Target, an N-acetyltransferase domain-containing protein: MNNNFSFKKIDEMTSREMFAVARLRNETFVAEQKITLPDLDDQDLTAVQVFLLNEKQTDALATCRLFVEKDKWMLGRVAVSKKSRGQSLGKKMLLAVHNYLKEQNASALYCHAQMHVKPFYEKLGYQTCGEPFDEGGVEHIMMKKSLS

Starting design, an 86-residue minibinder: SRKLKIVEKFKKEDPDAWNYLKDLLPDDYEKIKDEDKKVELALEEAKAVVEFFEKNGMKSTPEATIGNITREEFEKIKKLYELLKQ

This is the structural model for those sequences.
Amino acid sequence: MNNNFSFKKIDEMTSREMFAVARLRNETFVAEQKITLPDLDDQDLTAVQVFLLNEKQTDALATCRLFVEKDKWMLGRVAVSKKSRGQSLGKKMLLAVHNYLKEQNASALYCHAQMHVKPFYEKLGYQTCGEPFDEGGVEHIMMKKSLS
Amino acid sequence: SRKLKIVEKFKKEDPDAWNYLKDLLPDDYEKIKDEDKKVELALEEAKAVVEFFEKNGMKSTPEATIGNITREEFEKIKKLYELLKQ
Repeated sequence: MNNNFSFKKIDEMTSREMFAVARLRNETFVAEQKITLPDLDDQDLTAVQVFLLNEKQTDALATCRLFVEKDKWMLGRVAVSKKSRGQSLGKKMLLAVHNYLKEQNASALYCHAQMHVKPFYEKLGYQTCGEPFDEGGVEHIMMKKSLS
Repeated sequence: SRKLKIVEKFKKEDPDAWNYLKDLLPDDYEKIKDEDKKVELALEEAKAVVEFFEKNGMKSTPEATIGNITREEFEKIKKLYELLKQ
């Protein structure tokens, strides 16, 4: 599988790139699950969109987004297409994200992890920080990966 | 082992559900030679998925997950969990 992830702000993406990303997120978060928070929001207008497309460049295989909130880099909207499952694309994407952020001189990356994926993030070097909290009616924990 | 055969059968019969679990397992999972460890890892991951979605009623958010599963996939993972925990 090709590990050449793209890192683009929305204004640098083609409309087809953003549509492929949004479609994967819609299929992942909306079509089969009752998500309790909006998927697309204003953060998408300023975030670095991270994505890998298929060879025909018609579909996104994996995506996430990166944005700065209160001087902290935040990770969210992590999605791997159903057809691409079992290829470690989530891990490969986050490793690429970590390298990108090191090049940006970021000292850490934070995320709001849902509790069942906590072990996945721990294996990637994230550690819990703070206390569990409710977000959208679902229990989360803040996790942090040091990048320095 | 008997439980490893259960896991191998699950992979063949329910590959979409298995591939969801596989992305949560260590990269070298398939290379693990210790059969009891292989079963233990699969059991722990299936348990985590089942417990989360039962507590939250199949609800999720678009925050730091690796994706969501369908109810059909959840039920298959729950059956795997029940078989392995016995």

The binder's second helix lies along the target's Lys82 and the loop from Arg85 to Ser88. Its third helix covers the target's Gln114, His116 and Val138, and the long loop that follows runs past the target's Phe29, Arg77, Phe120 and Tyr121. All structures and outcomes here are computed predictions, not experimental results.

## Step 1: P62V

P62V ranks worse than the start, which remains the working design. The binder's Pro62 rests against the target's Phe29, Ile35 and Arg77, pairing backbones with Arg77. With valine, no reliable pose emerges. Both side chains are nonpolar, so proline's restraint on the loop may be what matters.

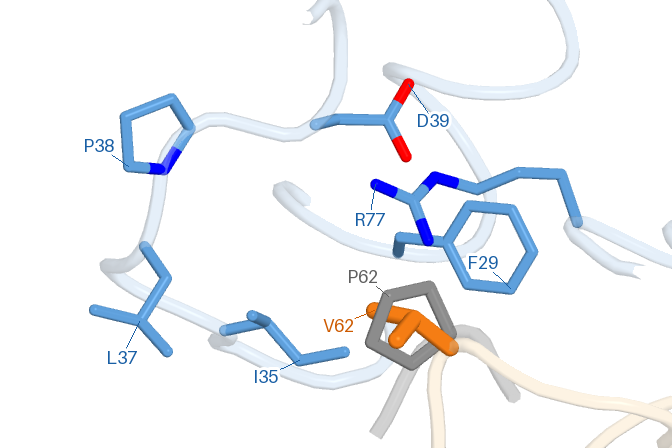
P62V near the target's Phe29, Ile35 and Arg77, with the old side chain gray, the new one orange and target residues blue. Dashes in these pictures mark polar contacts in a single prediction; only those that persist from model to model count as bonds in the text.

## Step 2: L24Y and I69T

Together, L24Y and I69T rank far worse. The binder's Leu24 makes only a backbone hydrogen bond to the target's Lys123, and its Ile69 just grazes the target's Arg85. These sparse contacts do not explain why the variant cannot be placed with confidence.

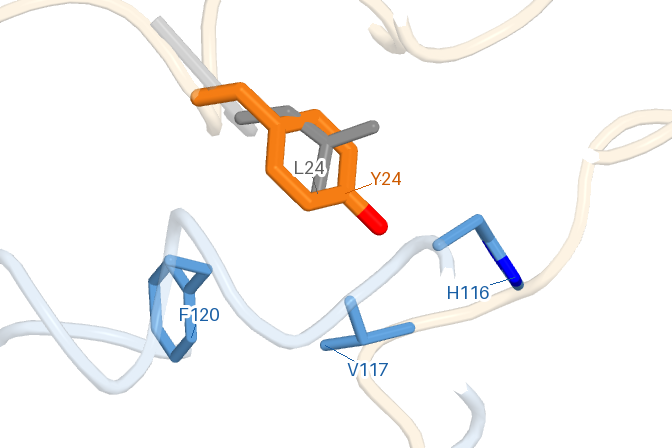
L24Y beside the target's His116, Val117 and Phe120.

## Step 3: L24Q

On its own, L24Q ranks worse, and the pose is again uncertain. Glutamine could make the same backbone bond to the target's Lys123. Since tyrosine and glutamine both add polarity, leucine may be supporting the nonpolar packing of the binder's second helix.

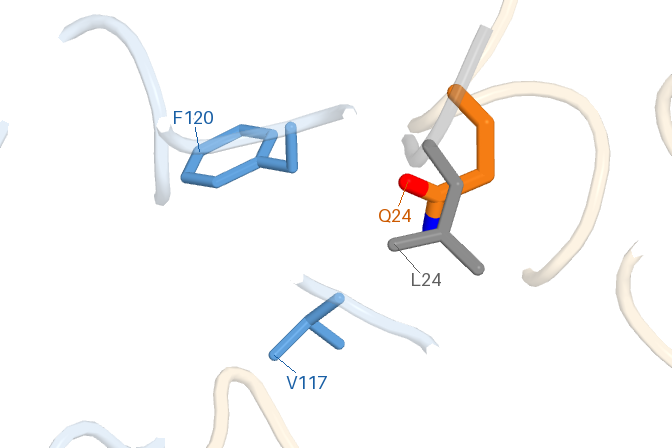
L24Q beside the target's Val117 and Phe120.

## Step 4: P26V and N68R

The pair P26V and N68R ranks better and becomes the working design. Where the loop's Pro26 hardly reaches the target's Lys123, valine nestles against Lys91, Phe120, Lys123 and Leu124, with a backbone hydrogen bond to Lys91. Those rings and carbon chains suit a nonpolar partner.

The binder's Arg68 trades asparagine's contacts with the target's Thr28 and Gln33 for packing against Phe29. The binder's Asp27 also lets go of the target's Ser88 and Lys91 and forms a salt bridge with Lys123. Either change could account for the gain.

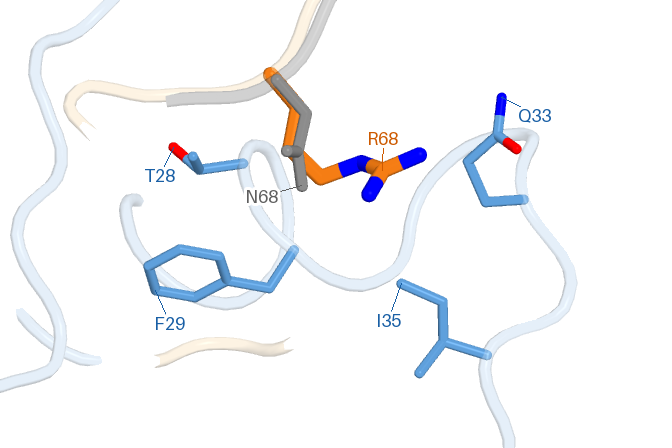
N68R among the target's Thr28, Phe29, Gln33 and Ile35.

## Step 5: E45Y and K59E

With E45Y and K59E, the design ranks worse. Tyr45, in the binder's third helix, gains contact with the target's Pro119, while Glu59 loses lysine's light touch on the target's Gly137 and Val138. Hydrogen bonds from the binder's Asp16 to the target's Arg85 and from its Thr61 to Gln114 disappear, perhaps outweighing the new packing.

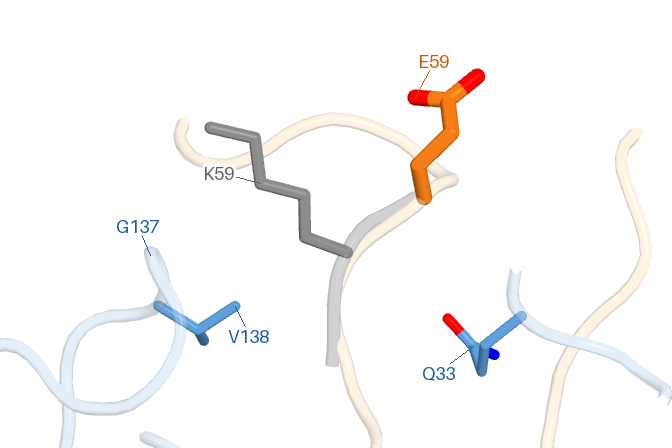
K59E near the target's Gln33, Gly137 and Val138.

## Step 6: N19S and S60K

N19S combined with S60K ranks worse. Ser19, in the binder's second helix, gains a hydrogen bond to the target's Arg85 but loses asparagine's contact with Gly86. The longer Lys60 gives up serine's bond to the target's Gln114 and reaches its Glu27, Thr28 and Phe29. The binder's neighboring Thr61 loses bonds to the target's Gln114 and His140, suggesting a displaced loop.

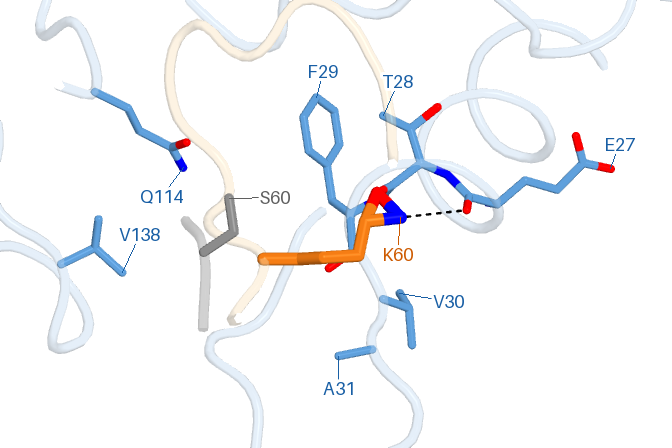
S60K with the target's Glu27, Thr28, Phe29 and Gln114.

## Step 7: V26T and T65S

The variant carrying V26T and T65S ranks worse. Threonine is shaped like valine, but its hydroxyl is less suited to a nonpolar patch, and the binder's Thr26 keeps only a glancing contact with the target's Lys123. The salt bridge from the binder's Asp27 goes too, and the smaller Ser65 no longer sits firmly against the target's Gln114. Both sites lose packing, so either could be responsible.

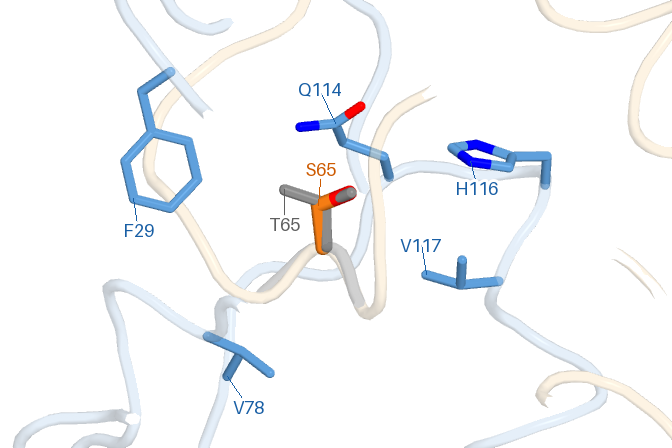
T65S near the target's Val78, Gln114 and Val117.

## Step 8: R71K

R71K ranks about the same and is not kept. Arg71, in the binder's fourth helix, only brushes the target's Glu32, and lysine makes no lasting contact. Keeping the charge at so peripheral a position appears to matter little.

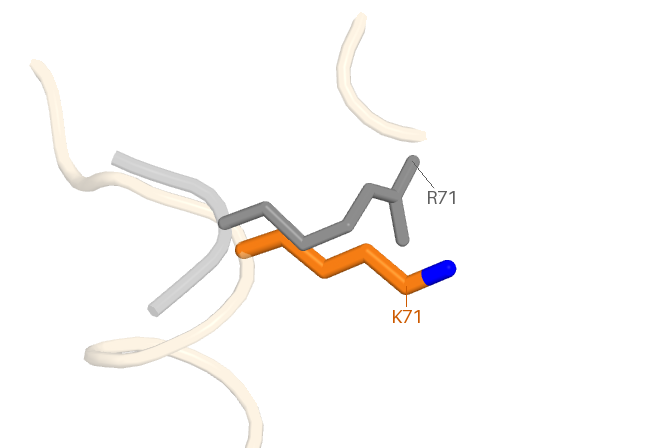
R71K, with no target residue close enough to draw.

## Step 9: E73W

After E73W, the design ranks far worse. Glu73, in the binder's fourth helix, forms salt bridges with the target's Lys82 and Arg85. A bulky, neutral tryptophan can make neither, which plausibly explains the lack of a dependable pose.

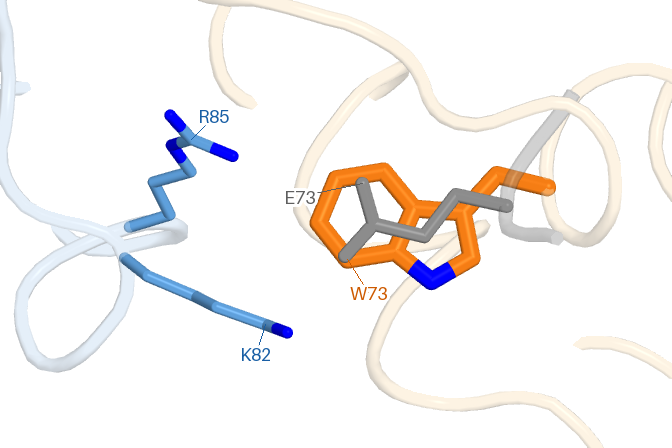
E73W beside the target's Lys82 and Arg85.

## Step 10: D27E and F53Y

D27E with F53Y ranks better, and both are carried forward. The binder's Glu27, one carbon longer than aspartate, keeps the salt bridge to the target's Lys123 and now also lies against it. Tyr53 touches the target's His116 more lightly than phenylalanine does. Elsewhere, the binder's Ala48, Asn56 and Glu63 gain packing against the target's His116, Val138 and Glu135, respectively. The benefit may come from this wider settling, but neither change is tested alone.

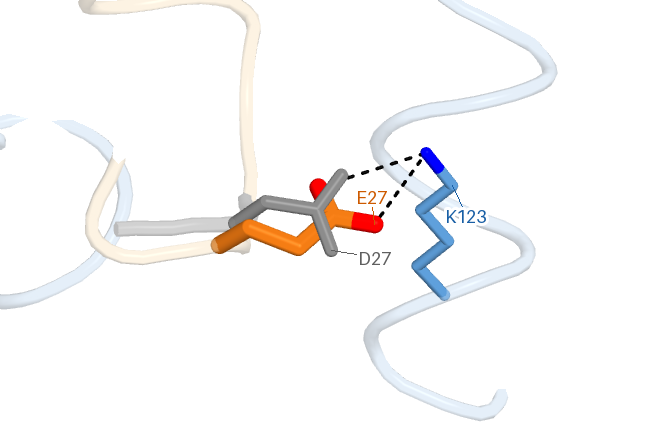
D27E beside the target's Lys123.

## Step 11: N19Y and F52Y

Introducing N19Y and F52Y makes the design rank far worse, with no trustworthy pose. The binder's Asn19 fits against the target's Arg85 and Gly86, and its Phe52 against Gln114, Met115, His116 and Val138. A large ring could crowd the first site, or an added hydroxyl could disturb the second.

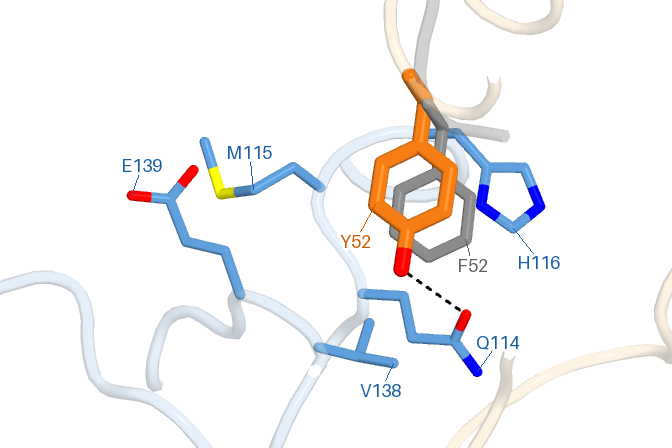
F52Y among the target's Gln114, Met115, His116 and Val138.

## Step 12: V26E and E73Q

V26E and E73Q together rank far worse, and the model cannot settle on a pose. The binder's Glu26 would bring a charge to valine's place against the target's Phe120 and Leu124. Its Gln73 keeps glutamate's size but lacks the charge to pair with the target's Lys82 and Arg85. Both readings fit earlier steps at these positions.

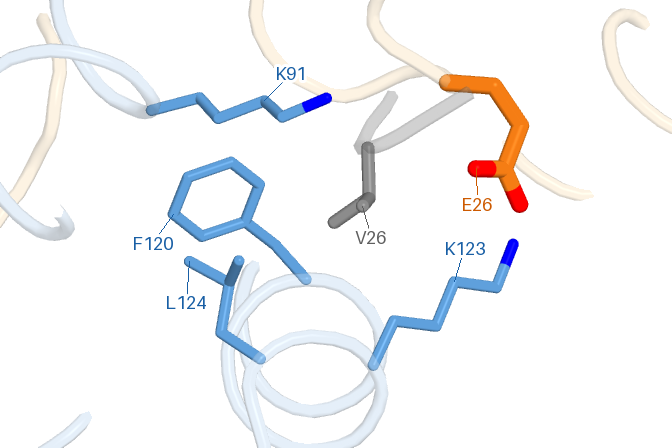
V26E laid onto the working design's pose, near the target's Lys91, Phe120, Lys123 and Leu124.

## Step 13: F52W and P62L

This combination, F52W and P62L, ranks worse. Both new residues keep their predecessors' partners, and the binder's Leu62 even adds a hydrogen bond to the target's Arg77. However, the binder's Asp16 loses its salt bridge to the target's Lys82, and the recent packing by its Ala48 and Asn56 vanishes. Larger side chains may shift the fit around them.

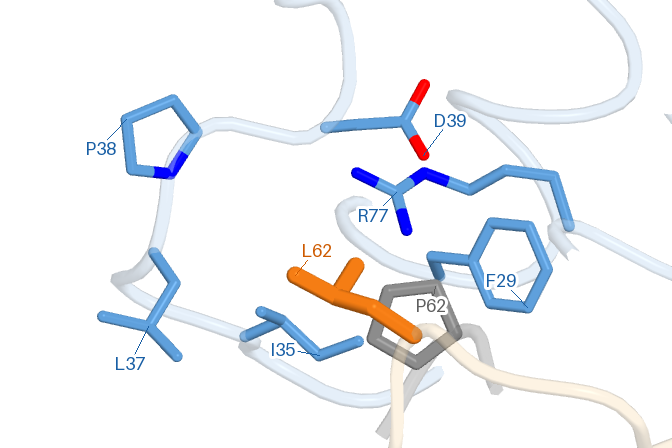
P62L near the target's Phe29, Ile35 and Arg77.

## Step 14: N19Y and D23E

Paired with D23E, N19Y ranks far worse. The binder's Asp23 hydrogen bonds to the target's backbone at Gly86, Gln87 and Ser88, an arrangement that a longer glutamate may overshoot. No convincing pose remains. Tyrosine at binder position 19 has now accompanied two large drops, though never alone.

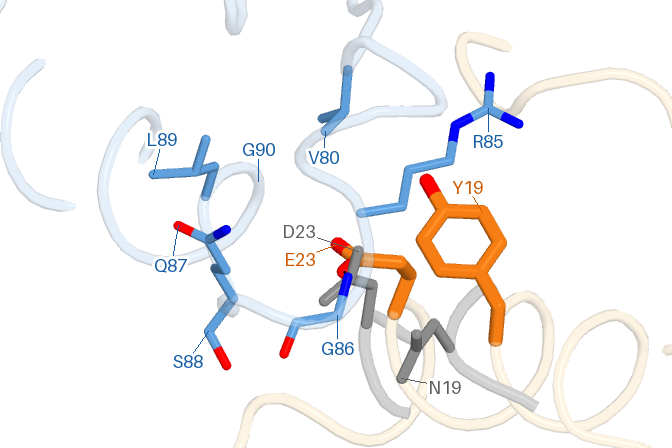
D23E and N19Y along the target's Arg85, Gly86, Gln87 and Ser88.

## Step 15: T65F

T65F ranks better and joins the working design. The binder's Thr65 lies against the target's Gln114 and Val117, whereas phenylalanine reaches a largely nonpolar pocket formed by Val78, Gly90, Val117, Phe120 and Tyr121. Next door, the binder's Ile66 gains a backbone pairing with the target's Val78. Filling the pocket apparently outweighs the contacts that the binder's Asp16 and Tyr20 lose around the target's Lys82 and Arg85.

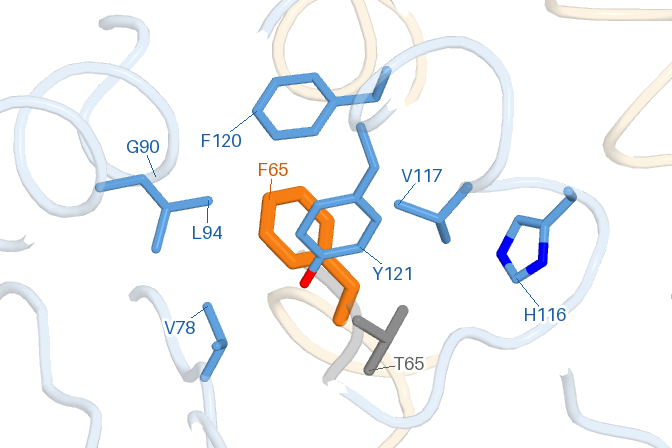
T65F among the target's Val78, Gly90, Val117, Phe120 and Tyr121.

## Step 16: A64Q and R68S

A64Q plus R68S ranks worse. The binder's Gln64 meets the target's Phe29 and Gln114 more fully than alanine does. Its Ser68 exchanges arginine's contacts with the target's Glu32 and Gln33 for hydrogen bonds to Thr28 and Arg85. Meanwhile, the binder's Thr61 and Pro62 lose packing against the target's Gly136 and Phe29, so the additions may come at the expense of the loop's fit.

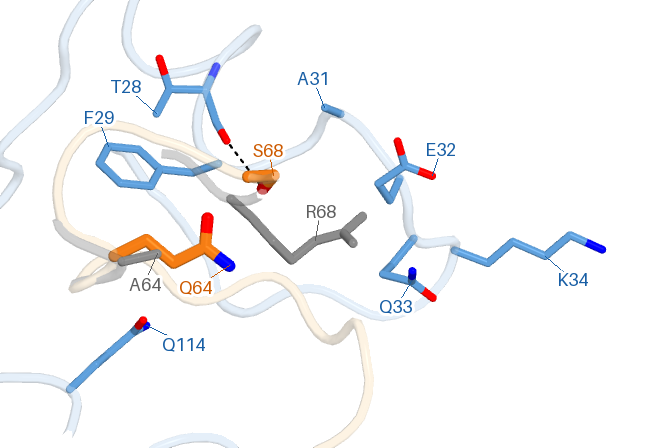
R68S and A64Q near the target's Thr28, Phe29, Glu32, Gln33 and Gln114.

## Step 17: A48G and T70I

The ranking stays about level with A48G and T70I, and the working design stands. Glycine loosens the contact between the binder's third helix and the target's His116, while Ile70 loses threonine's faint touch on the target's Lys82. The binder's Asp16 regains its salt bridge to that lysine, but its Lys59 slips off the target's Val138. These shifts may cancel.

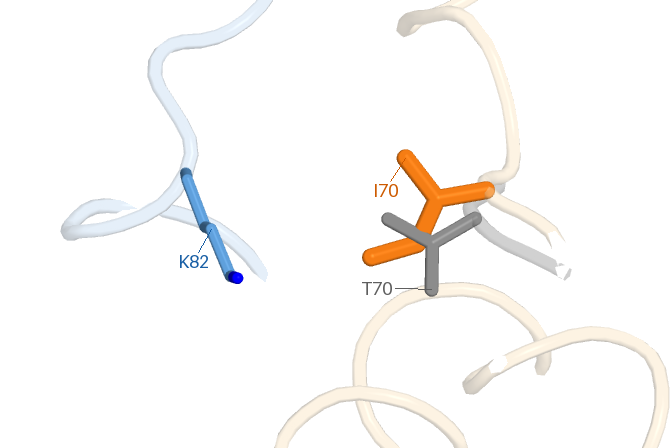
T70I near the target's Lys82.

## Step 18: K22E and A48G

K22E alongside A48G ranks better, and both are kept. Glu22, in the binder's second helix, loses lysine's hydrogen bond and close contact with the target's Gly86, and Gly48 again only skims the target's His116. These losses do not explain the gain. A negative charge may suit the region around the target's Lys82 and Arg85, but K22E is never tested alone.

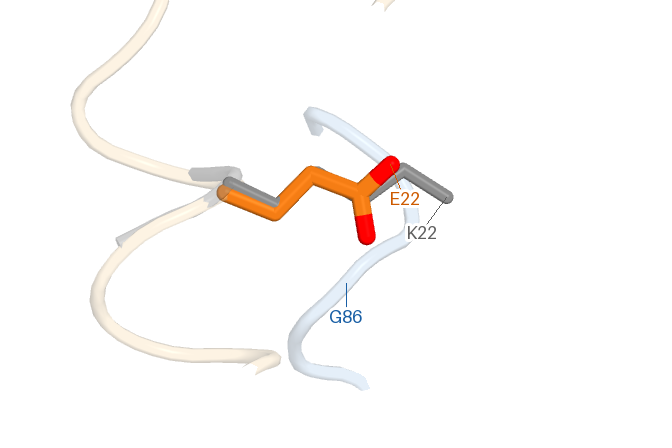
K22E near the target's Gly86.

## The resulting design

The best design carries K22E, P26V, D27E, A48G, F53Y, T65F and N68R. It ranks far better than the start, and its interface is predicted with confidence.

Final sequence: SRKLKIVEKFKKEDPDAWNYLEDLLVEDYEKIKDEDKKVELALEEAKGVVEFYEKNGMKSTPEAFIGRITREEFEKIKKLYELLKQ

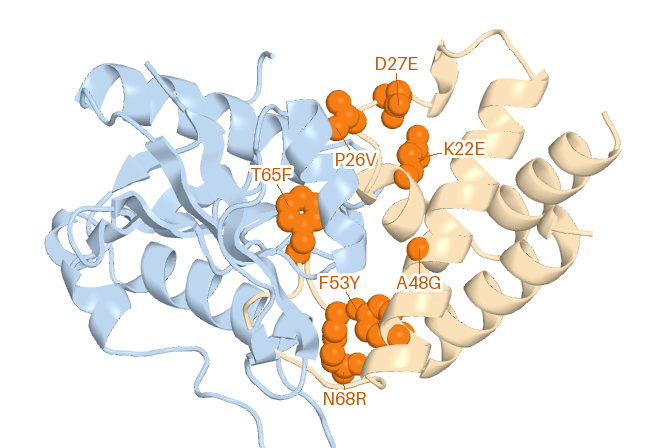
The whole final complex, with the target pale blue, the binder pale orange and side chains that differ from the start as orange spheres.

The predictions favor nonpolar side chains at three binder positions. Phe65, the only gain traced to a single change, fills the pocket by the target's Val78, Phe120 and Tyr121. Val26 covers the target's Phe120 and Leu124, and Phe52 sits against its His116 and Val138. In the binder's long loop, the models prefer proline at 62, while Ile66 pairs backbones with the target's Val78 and Val80.

Around these, the predictions favor acids facing the target's basic residues: Glu73 to Lys82, Glu27 to Lys123 and Glu63 to Arg77. The binder's compact Asn19 and Asp23 fit the target's loop from Arg85 to Ser88.

The computed rankings argue against losing the binder's charge at 73, replacing its Pro62, or making its Leu24 more polar. With less certainty, since these changes come only in pairs, they also discourage polar residues at 26 and larger ones at 19, 23 and 52.